Biochemist: The target is a HAD-IIA family hydrolase from Pseudomonadota: MPHFDFFIDIDGVLYDGNLPIEGGPETIRFIRSIGGRILLVTNTTRMSVRRVEEQLASFGYDIPGEEIFSVSQATLDYVTRHYGKARCFLITDDSVEDMFRQAGHTVIQDASPRDVDVVVIGVSKWPDFGQLDAAWHLIEGGAEAIAMHRDPTFPDGGIMRLGLGGIVAALESVTDIPITTIGKPNAGFFQLALAKSGFDPEHTIMVGDSLEADIRGARSVGLKTLFVRSGTNANAPTPVDSDWELPSIGALPKWYRETFQS

The starting binder is a nanobody, numbered sequentially along its chain: EVQLVESGGGLVQTGGSLRLSCTASGSTFSELRLGWYRQVPGTQYELVAGINYRGHPFYEDSVKGRFTISRDNAKNTLYLQMNSLKPEDTGMYYCAGIEPYEIFLSWGQGTQVTVSS

Predicted structure:
Amino acid sequence: MPHFDFFIDIDGVLYDGNLPIEGGPETIRFIRSIGGRILLVTNTTRMSVRRVEEQLASFGYDIPGEEIFSVSQATLDYVTRHYGKARCFLITDDSVEDMFRQAGHTVIQDASPRDVDVVVIGVSKWPDFGQLDAAWHLIEGGAEAIAMHRDPTFPDGGIMRLGLGGIVAALESVTDIPITTIGKPNAGFFQLALAKSGFDPEHTIMVGDSLEADIRGARSVGLKTLFVRSGTNANAPTPVDSDWELPSIGALPKWYRETFQS
Amino acid sequence: EVQLVESGGGLVQTGGSLRLSCTASGSTFSELRLGWYRQVPGTQYELVAGINYRGHPFYEDSVKGRFTISRDNAKNTLYLQMNSLKPEDTGMYYCAGIEPYEIFLSWGQGTQVTVSS
């Protein structure tokens, strides 16, 4: 059988809210049993890597934190590569602020901030008006505007909620200055994931539930793609523009054996 | 891929000044994020000063107030004005840049700056 390594989305692939996807843990064990390496890749800003790791463990997954590549880590990597040590105004949760400080960046917490290199937007909750107003003025003053992603909505316990894309749109309504987006489907996100993992793009399969974020994004950097109908685009009409598709990640072991067994 | 060529290094006395230049080709200069890095032999590269695509400068603390980075998009040129030079500023200085959505810096060949006491 050919060797493949796997990028795997989390939400809608391994679990959906508080419900694990059936067969997920068995599939992870299968991938490891055939010598495949795994990197989980996620746009979520709602939970720290530690909390994601804990939630995965509660569902029976054995995936350590170093096999998780979040958009928060991708954003930190971007800022570090582009600025070295930057003065940052963060509209993020506390765990992201701690990550930036540990990497040697200065996190600005002043009510009226000045002398900022970057503004980073990745909140898990809607920021107050004062934070958005400060961000706007810093961006107009020359700081680079960076959003972890721009998804307009996210699911939360069966209810769709306003997502980070709404915050980005609010800022875009008052400025023509471009806002750099880090997360999927941007090629830079997948390039950072490849750099972190050392995976060969020609022998890497992206497993995802979003045709735009996961599938189109991964194809843009030369990855193979496996679409699953367990999440966001479950009802997409056939055909889909993916190398393979499955009803869920639980079907992967049988599919792999049937496809690559000679 | 962007091509970068530095000039302006040399030997200078403590308290003196130098102006480094870096010309770029092979990319749209106005879209680049650019910087000057330095290395003392046996050490890692450190960012000395950078400038984003909008002309926003940023500096390492030890050079703030003494060094000024600037860009001239019409001439495809990045500058570093280095004033009040100190012996600890001695090193190989590299121009570096990154295109939009790239993750690796493109580097020049470097220019030597030596500050004598």
């Amino acid at each position: 059988m050919p060797h493949f390594d796997f990028f795997i989305d989390i939400d809608g692939v391994l679990y959906d809210g508080n419900l694990p996807i059936e067969g997920g843990p068995e599939t992870i064990r299968f991938i490891r049993s055939i010598g495949g390496r795994i990197l989980l890749v996620t746009n979520t800003t709602r939970m720290s890597v530690r909390r994601v790791e804990e939630q995965l463990a509660s569902f029976g997954y054995d995936i350590p934190g170093e096999e998780i590549f979040s958009v928060s880590q991708a954003t930190l990597d971007y800022v570090t590569r582009h600025y070295g040590k930057a003065r940052c105004f963060l509209i993020t949760d506390d765990s992201v602020e701690d990550m930036f400080r540990q990497a040697g960046h200065t996190v600005i917490q002043d009510a009226s901030p000045r002398d900022v290199d970057v503004v980073v937007i990745g909140v898990s909750k809607w920021p107050d008006f004062g934070q958005l107003d400060a961000a706007w003025h810093l961006i107009e003053g020359g700081a680079e505007a960076i959003a972890m992603h721009r998804d307009p909505t996210f699911p939360d316990g069966g209810i769709m909620r306003l997502g980070l894309g709404g915050i980005v749109a609010a800022l875009e309504s008052v400025t023509d200055i471009p806002i750099t987006t880090i997360g999927k489907p941007n090629a830079g996100f997948f390039q950072l994931a490849l750099a972190k993992s050392g995976f060969d793009p020609e022998h890497t399969i992206m497993v995802g539930d979003s045709l735009e974020a996961d599938i189109r994004g991964a194809r843009s950097v030369g990855l193979k793609t496996l679409f699953v109908r367990s999440g966001t685009n479950a009802n997409a009409p056939t055909p889909v523009d993916s190398d393979w598709e499955l009803p869920s990640i639980g079907a992967l072991p049988k599919w792999y054996r049937e496809t690559f067994q000679s | 891929e962007v091509q970068l060529v530095e000039s302006g290094g040399g030997l200078v006395q403590t308290g003196g000044s130098l102006r480094l230049s870096c010309t770029a080709s092979g990319s749209t200069f106005s879209e680049l994020r650019l910087g000057w890095y330095r290395q003392v032999p046996g050490t890692q590269y450190e960012l000395v000063a950078g400038i984003n695509y909008r002309g926003h400068p940023f500096y390492e603390d030890s050079v703030k107030g003494r060094f000024t980075i600037s860009r001239d998009n019409a001439k495809n040129t990045l500058y570093l004005q280095m004033n009040s030079l100190k012996p600890e500023d001695t090193g190989m200085y590299y121009c570096a840049g990154i295109e939009p959505y790239e993750i690796f810096l493109s580097w020049g060949q470097g220019t030597q700056v030596t500050v004598s006491s």

What does the site look like?

Structural biologist: On the target, helices supply Tyr78, Arg81, His82 and Tyr83, along with Gly188, Phe189, Gln191 and Leu192. Beside them lie Asp117, the stretch from Ile139 to Glu144, and a loop carrying Ile177 and Pro178. The nanobody binds in the model mainly through CDR2 and CDR3. All structures and outcomes here are computed predictions, untested by experiment.

Biochemist: The first candidate is P57L+F104Y. What do those residues touch?

Structural biologist: Very little. Pro57 in CDR2 grazes the target's Asp117, and Phe104 in CDR3 grazes its Arg81 and Ala195. The predicted effect is neutral, so the starting design remains the incumbent, our best so far. Both replacements stay peripheral, which probably explains it.

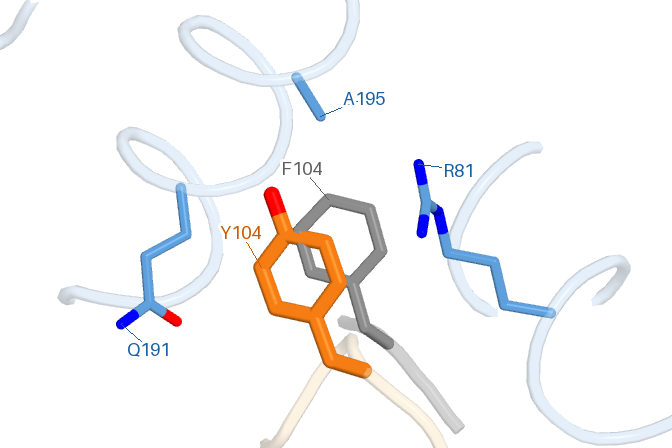
F104Y near the target's Arg81, Gln191 and Ala195, with the old side chain gray, the new one orange and target residues blue. Each close-up shows one of several predicted models, with close polar atoms joined by dashes; a bond that most other predictions lack is treated as absent in the text.

Biochemist: What about N52K+Y53H, in CDR2?

Structural biologist: Asn52 rests against the target's Tyr83 and hydrogen-bonds to its Gly142 backbone, while Tyr53 brushes Glu144, Ile177 and Pro178. The pair is computed to be unfavorable, and no reliable pose emerges. A long, charged lysine may fit poorly where a short amide sat, though the histidine could also contribute.

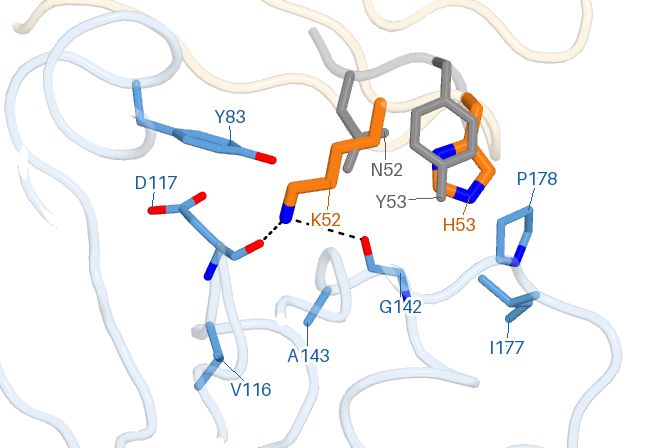
N52K+Y53H with the target's Tyr83, Gly142, Ile177 and Pro178.

Biochemist: And Y53F+R54L+H56N?

Structural biologist: Besides Tyr53's light contacts, this involves Arg54, which hydrogen-bonds to the target's Ile139 backbone and lies against Ile177, and His56, which bonds to Asp117 and the Val116 backbone. The predicted effect is negative, with the binder's placement uncertain. Leucine has no side-chain donor, so lost hydrogen bonding is plausible, but the changes can't be separated.

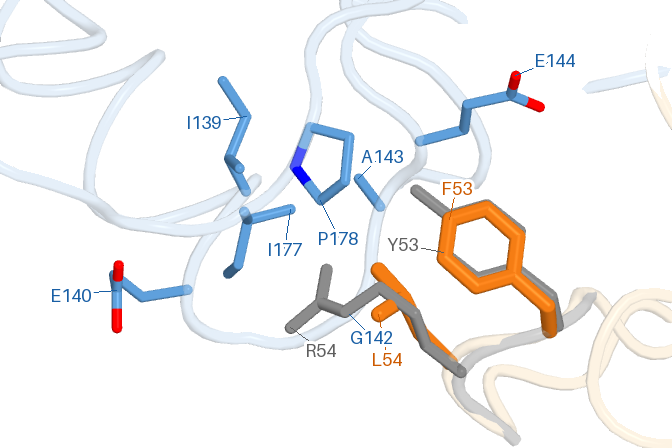
R54L and Y53F, laid onto the earlier design's pose, near the target's Ile139, Glu144 and Ile177.

Biochemist: How does R54I+Y101N fare?

Structural biologist: Arg54 has that bond to the target's Ile139, and Tyr101 in CDR3 only skims Thr181, Gly188 and Gln191. This is computed to be unfavorable, again without a trustworthy pose. Since Tyr101 touches so little, I suspect the nonpolar isoleucine facing exposed target backbone.

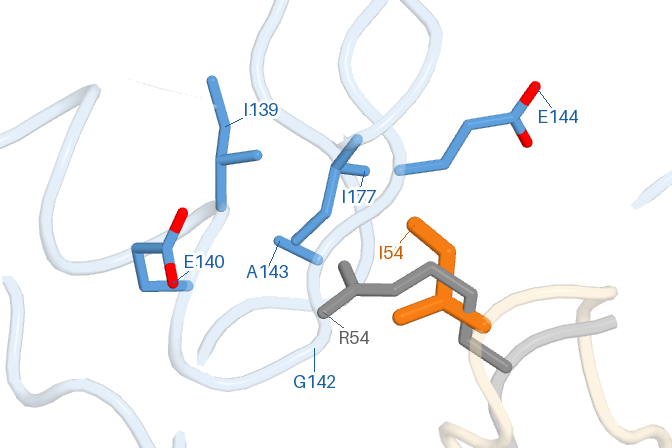
R54I beside the target's Ile139, Gly142, Ala143 and Ile177.

Biochemist: Next is R54Q+G55D+I103F.

Structural biologist: Arg54 sits as before, and Gly55 has no steady partner. Ile103 in CDR3 lies against the target's Gln191 and Leu192, its backbone bonding to Arg81. The predicted effect is positive, making this the incumbent. Gln54 hydrogen-bonds to the backbone of the target's Ile139, Gly142 and Ala143, which suits an amide that both donates and accepts. Phe103 settles among Tyr78, Ile182, Gly188, Phe189 and Leu192, apparently filling a hydrophobic pocket, and its backbone bonds to His82. Asp55 makes no lasting contact. Gln54 and Phe103 look responsible, but neither is isolated.

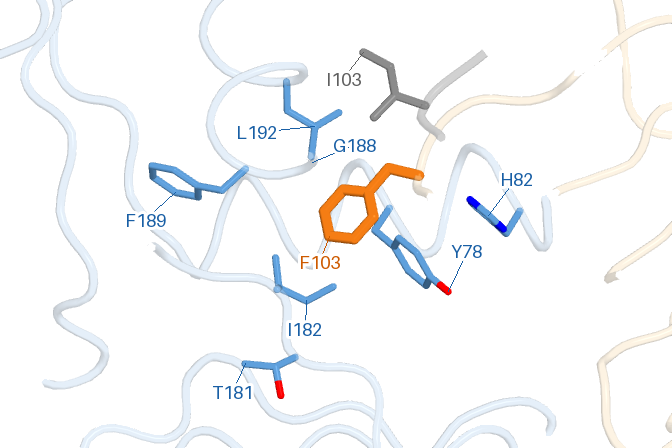
I103F among the target's Tyr78, Ile182, Gly188, Phe189 and Leu192.

Biochemist: From there, what does Q54I+F104T do?

Structural biologist: Gln54 holds those backbone bonds, and Phe104 now leans on the target's Arg81, Gln191 and Leu192. The result is computed to be strongly unfavorable, with no dependable pose. Isoleucine cannot reproduce the amide's bonds, and threonine probably covers less surface.

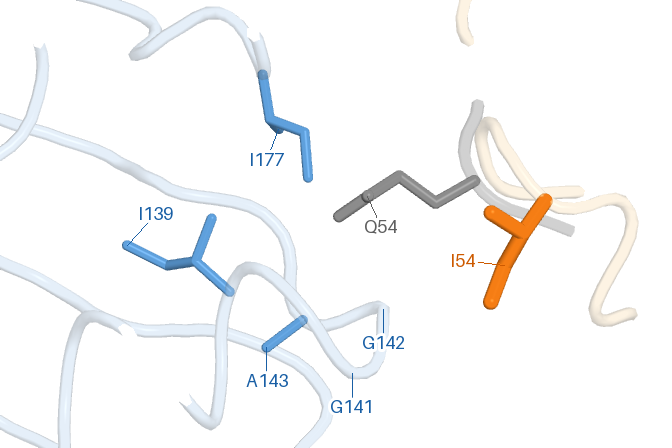
Q54I next to the target's Ile139, Gly142, Ala143 and Ile177.

Biochemist: And Q54D+F58W+I98M?

Structural biologist: Along with Gln54 and its bonds, this replaces Phe58 in CDR2, against the target's His82 and Tyr83, and Ile98 in CDR3, against His82. The predicted effect is strongly negative, and the pose is unresolved. Aspartate is shorter and cannot donate to backbone carbonyls, so polarity alone may be insufficient. Tryptophan or methionine might also crowd the helix.

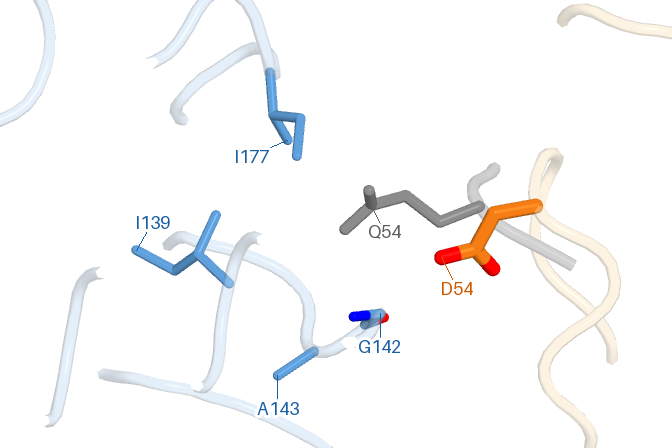
Q54D, laid onto the earlier design's pose, with the target's Ile139, Gly142 and Ala143.

Biochemist: What happens with E99L+F104L, in CDR3?

Structural biologist: Glu99 has no stable target contact, while Phe104 lies on the target's Arg81, Gln191 and Leu192. The pair is computed to be favorable and becomes the incumbent. Leu104 sits against Gln191 and Ala195, and Leu99 stays clear of the target. The contacts don't really explain the gain.

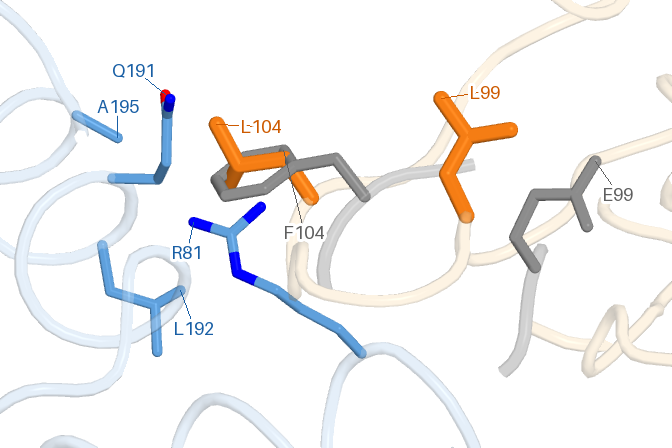
F104L+E99L with the target's Arg81, Gln191, Leu192 and Ala195.

Biochemist: Q54R+L104F restores the original residues at those positions. What then?

Structural biologist: It trades away Gln54, with its backbone bonds, and Leu104, on the target's Gln191 and Ala195. The predicted effect is negative by a wide margin. Arg54 keeps the bond to Ile139 but loses those to Gly142 and Ala143, and Phe104 meets Gln191 and Leu192. The thinner bonding is a likely cause, though phenylalanine may share the cost.

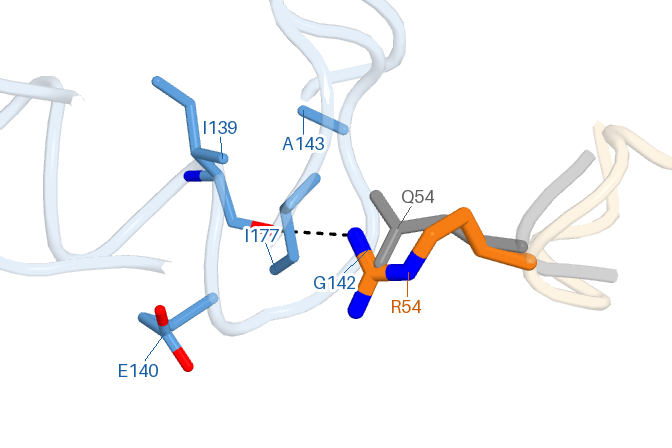
Q54R beside the target's Ile139, Gly142, Ala143 and Ile177.

Biochemist: What about Y53W+Q54P+L105M?

Structural biologist: In the incumbent, Tyr53 lies against the target's Glu144, Ile177 and Pro178 and bonds to the Pro178 backbone. Gln54 is bonded as before, and Leu105 in CDR3 grazes Arg81. This is computed to be highly unfavorable. The binder shifts: Trp53 loses the hydrogen bond, Pro54 has no steady contact, and His56 lets go of the target's Asp117. Met105 reaches Gln191 and Leu192, which apparently cannot offset a loosened CDR2.

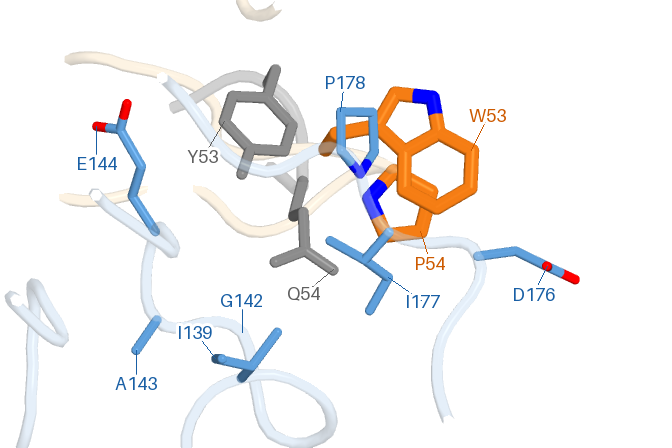
Y53W+Q54P near the target's Ile139, Gly142, Glu144, Ile177 and Pro178.

Biochemist: And Y53H+Q54R?

Structural biologist: The same Tyr53 and Gln54 contacts are at stake, around the target's Pro178 and Gly142. Here the predicted effect is negative. His53 retains only Glu144, and Arg54 bonds only to Ile139. Both seem to match this backbone-rich surface less well.

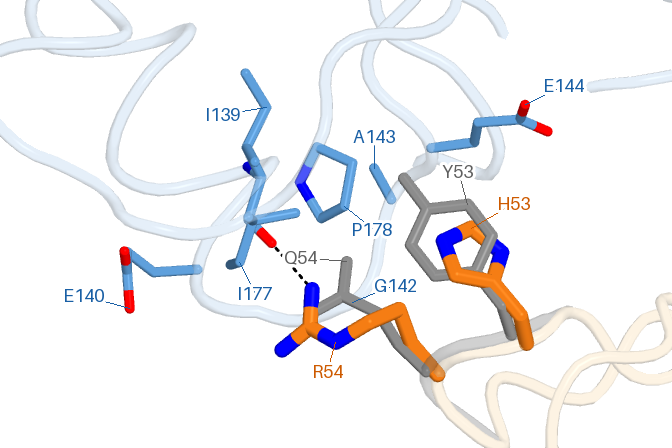
Q54R+Y53H with the target's Ile139, Gly142, Glu144, Ile177 and Pro178.

Biochemist: How about F58Y+E102R+F103Y?

Structural biologist: Phe58 rests on the target's His82 and Tyr83, Glu102 in CDR3 skims Gln191, and Phe103 occupies the pocket. The combination is computed to be very unfavorable and yields no credible pose. Burying a hydroxyl in that pocket could be costly, but the charge reversal and Tyr58 are also suspects.

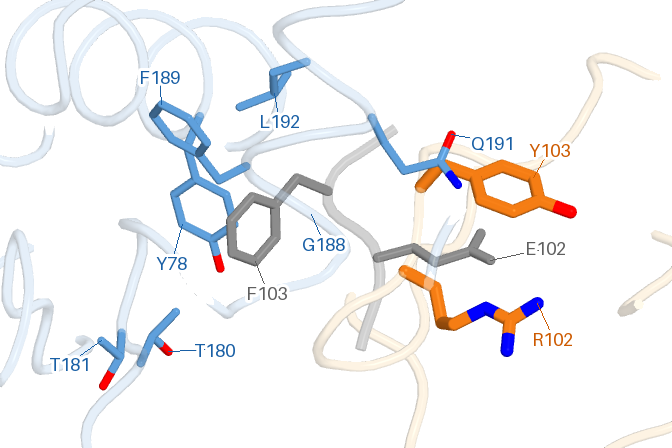
F103Y and E102R, laid onto the earlier design's pose, near the target's Tyr78, Phe189, Gln191 and Leu192.

Biochemist: Then Y101W+F103S+L105Y?

Structural biologist: Tyr101 and Leu105 just brush the target's Gly188 and Arg81, respectively, flanking Phe103 in its pocket. The predicted effect is large and negative, with no clear placement. Serine would leave the pocket mostly empty, and the bulkier neighbors may add strain.

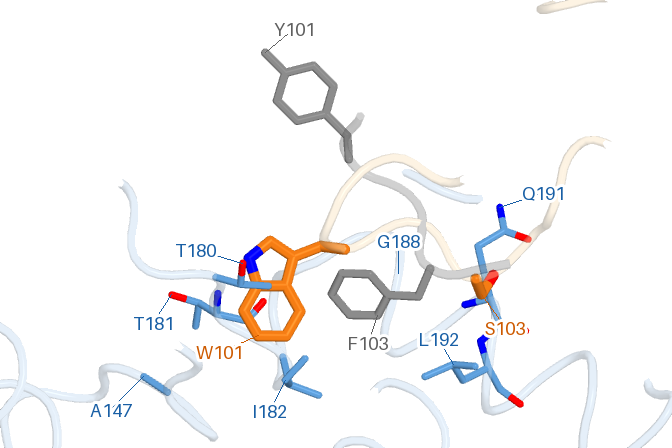
F103S and Y101W, laid onto the earlier design's pose, near the target's Ile182, Gly188 and Leu192.

Biochemist: What does P57A+I98A do?

Structural biologist: Pro57 has no consistent target contact, and Ile98 presses on the target's His82. The pair is computed to be strongly favorable and takes over as incumbent. Ala57 remains unengaged and Ala98 only grazes His82. Meanwhile the binder's Asn52 gains a hydrogen bond to the target's Tyr83, and Arg33 in CDR1 settles against Tyr78, though some other contacts disappear. Less bulk or a freer CDR2 may improve the seating, but the contacts hardly explain so large a gain.

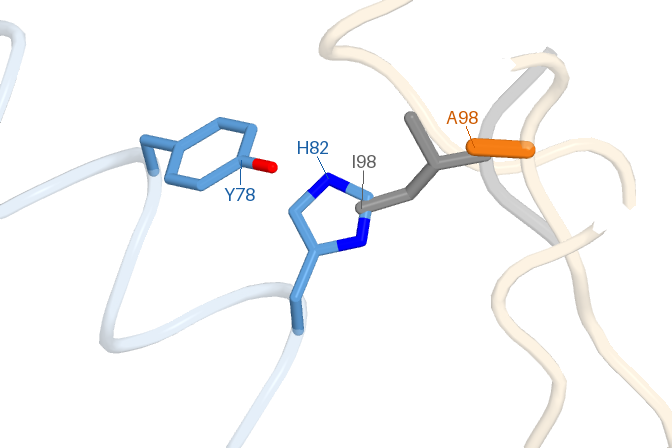
I98A beside the target's Tyr78 and His82.

Biochemist: And L104Y+L105I?

Structural biologist: Leu104 now lies against the target's Arg81 and Gln191, and Leu105 against His82. The predicted effect is sharply negative. Tyr104 finds no stable contact, Ile105 touches Arg81 and His82, and Phe103 loses its backbone bond to His82. Tyr104 was tolerated in the first candidate, so the cost may depend on the remodelled CDR3 or come from the β-branched isoleucine.

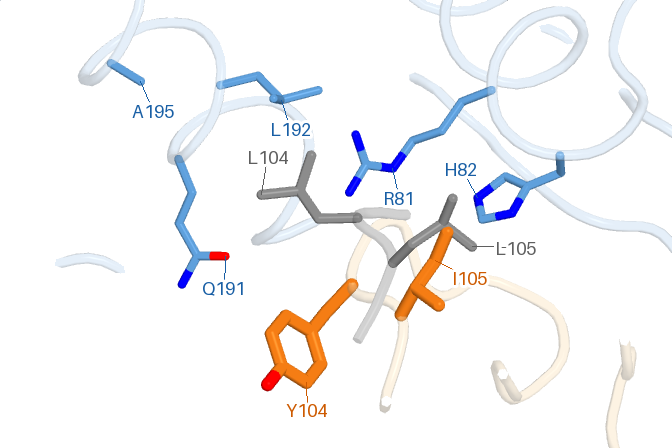
L104Y+L105I with the target's Arg81, His82, Gln191, Leu192 and Ala195.

Biochemist: Which design is best overall?

Structural biologist: The one carrying R54Q+G55D+P57A+I98A+E99L+I103F+F104L. It is computed to be far more favorable than the start, with a confidently modelled interface: EVQLVESGGGLVQTGGSLRLSCTASGSTFSELRLGWYRQVPGTQYELVAGINYQDHAFYEDSVKGRFTISRDNAKNTLYLQMNSLKPEDTGMYYCAGALPYEFLLSWGQGTQVTVSS

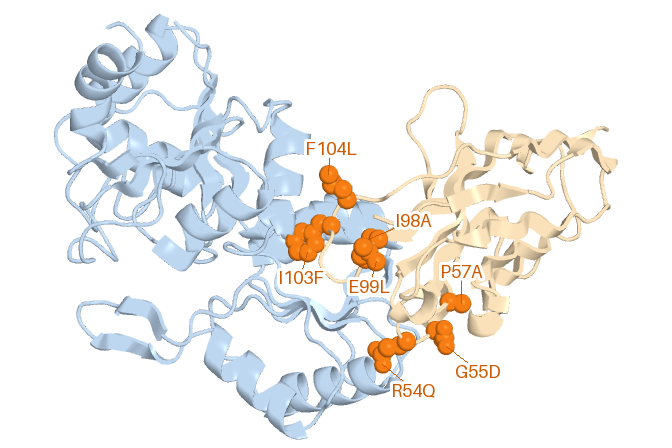
The whole final complex, with the target pale blue, the binder pale orange and side chains that differ from the start as orange spheres.

Biochemist: So what does this target want from a binder?

Structural biologist: The predictions favor glutamine at binder position 54, bonding to the target's backbone around Gly142, and phenylalanine at 103, in the pocket by Tyr78 and Phe189. Around them, the binder's Asn52, Tyr53 and His56 supply hydrogen bonds, Arg33 engages the target's Tyr78, and framework Leu47 joins Phe58 against its Tyr83. The favored design also has alanine at 57 and 98 and leucine at 104 and 105.

The predictions argue against nonpolar or charged residues at 54, hydroxyl-bearing ones at 103, and replacing Tyr53. Every candidate combines changes, however, so each single-position preference remains an inference.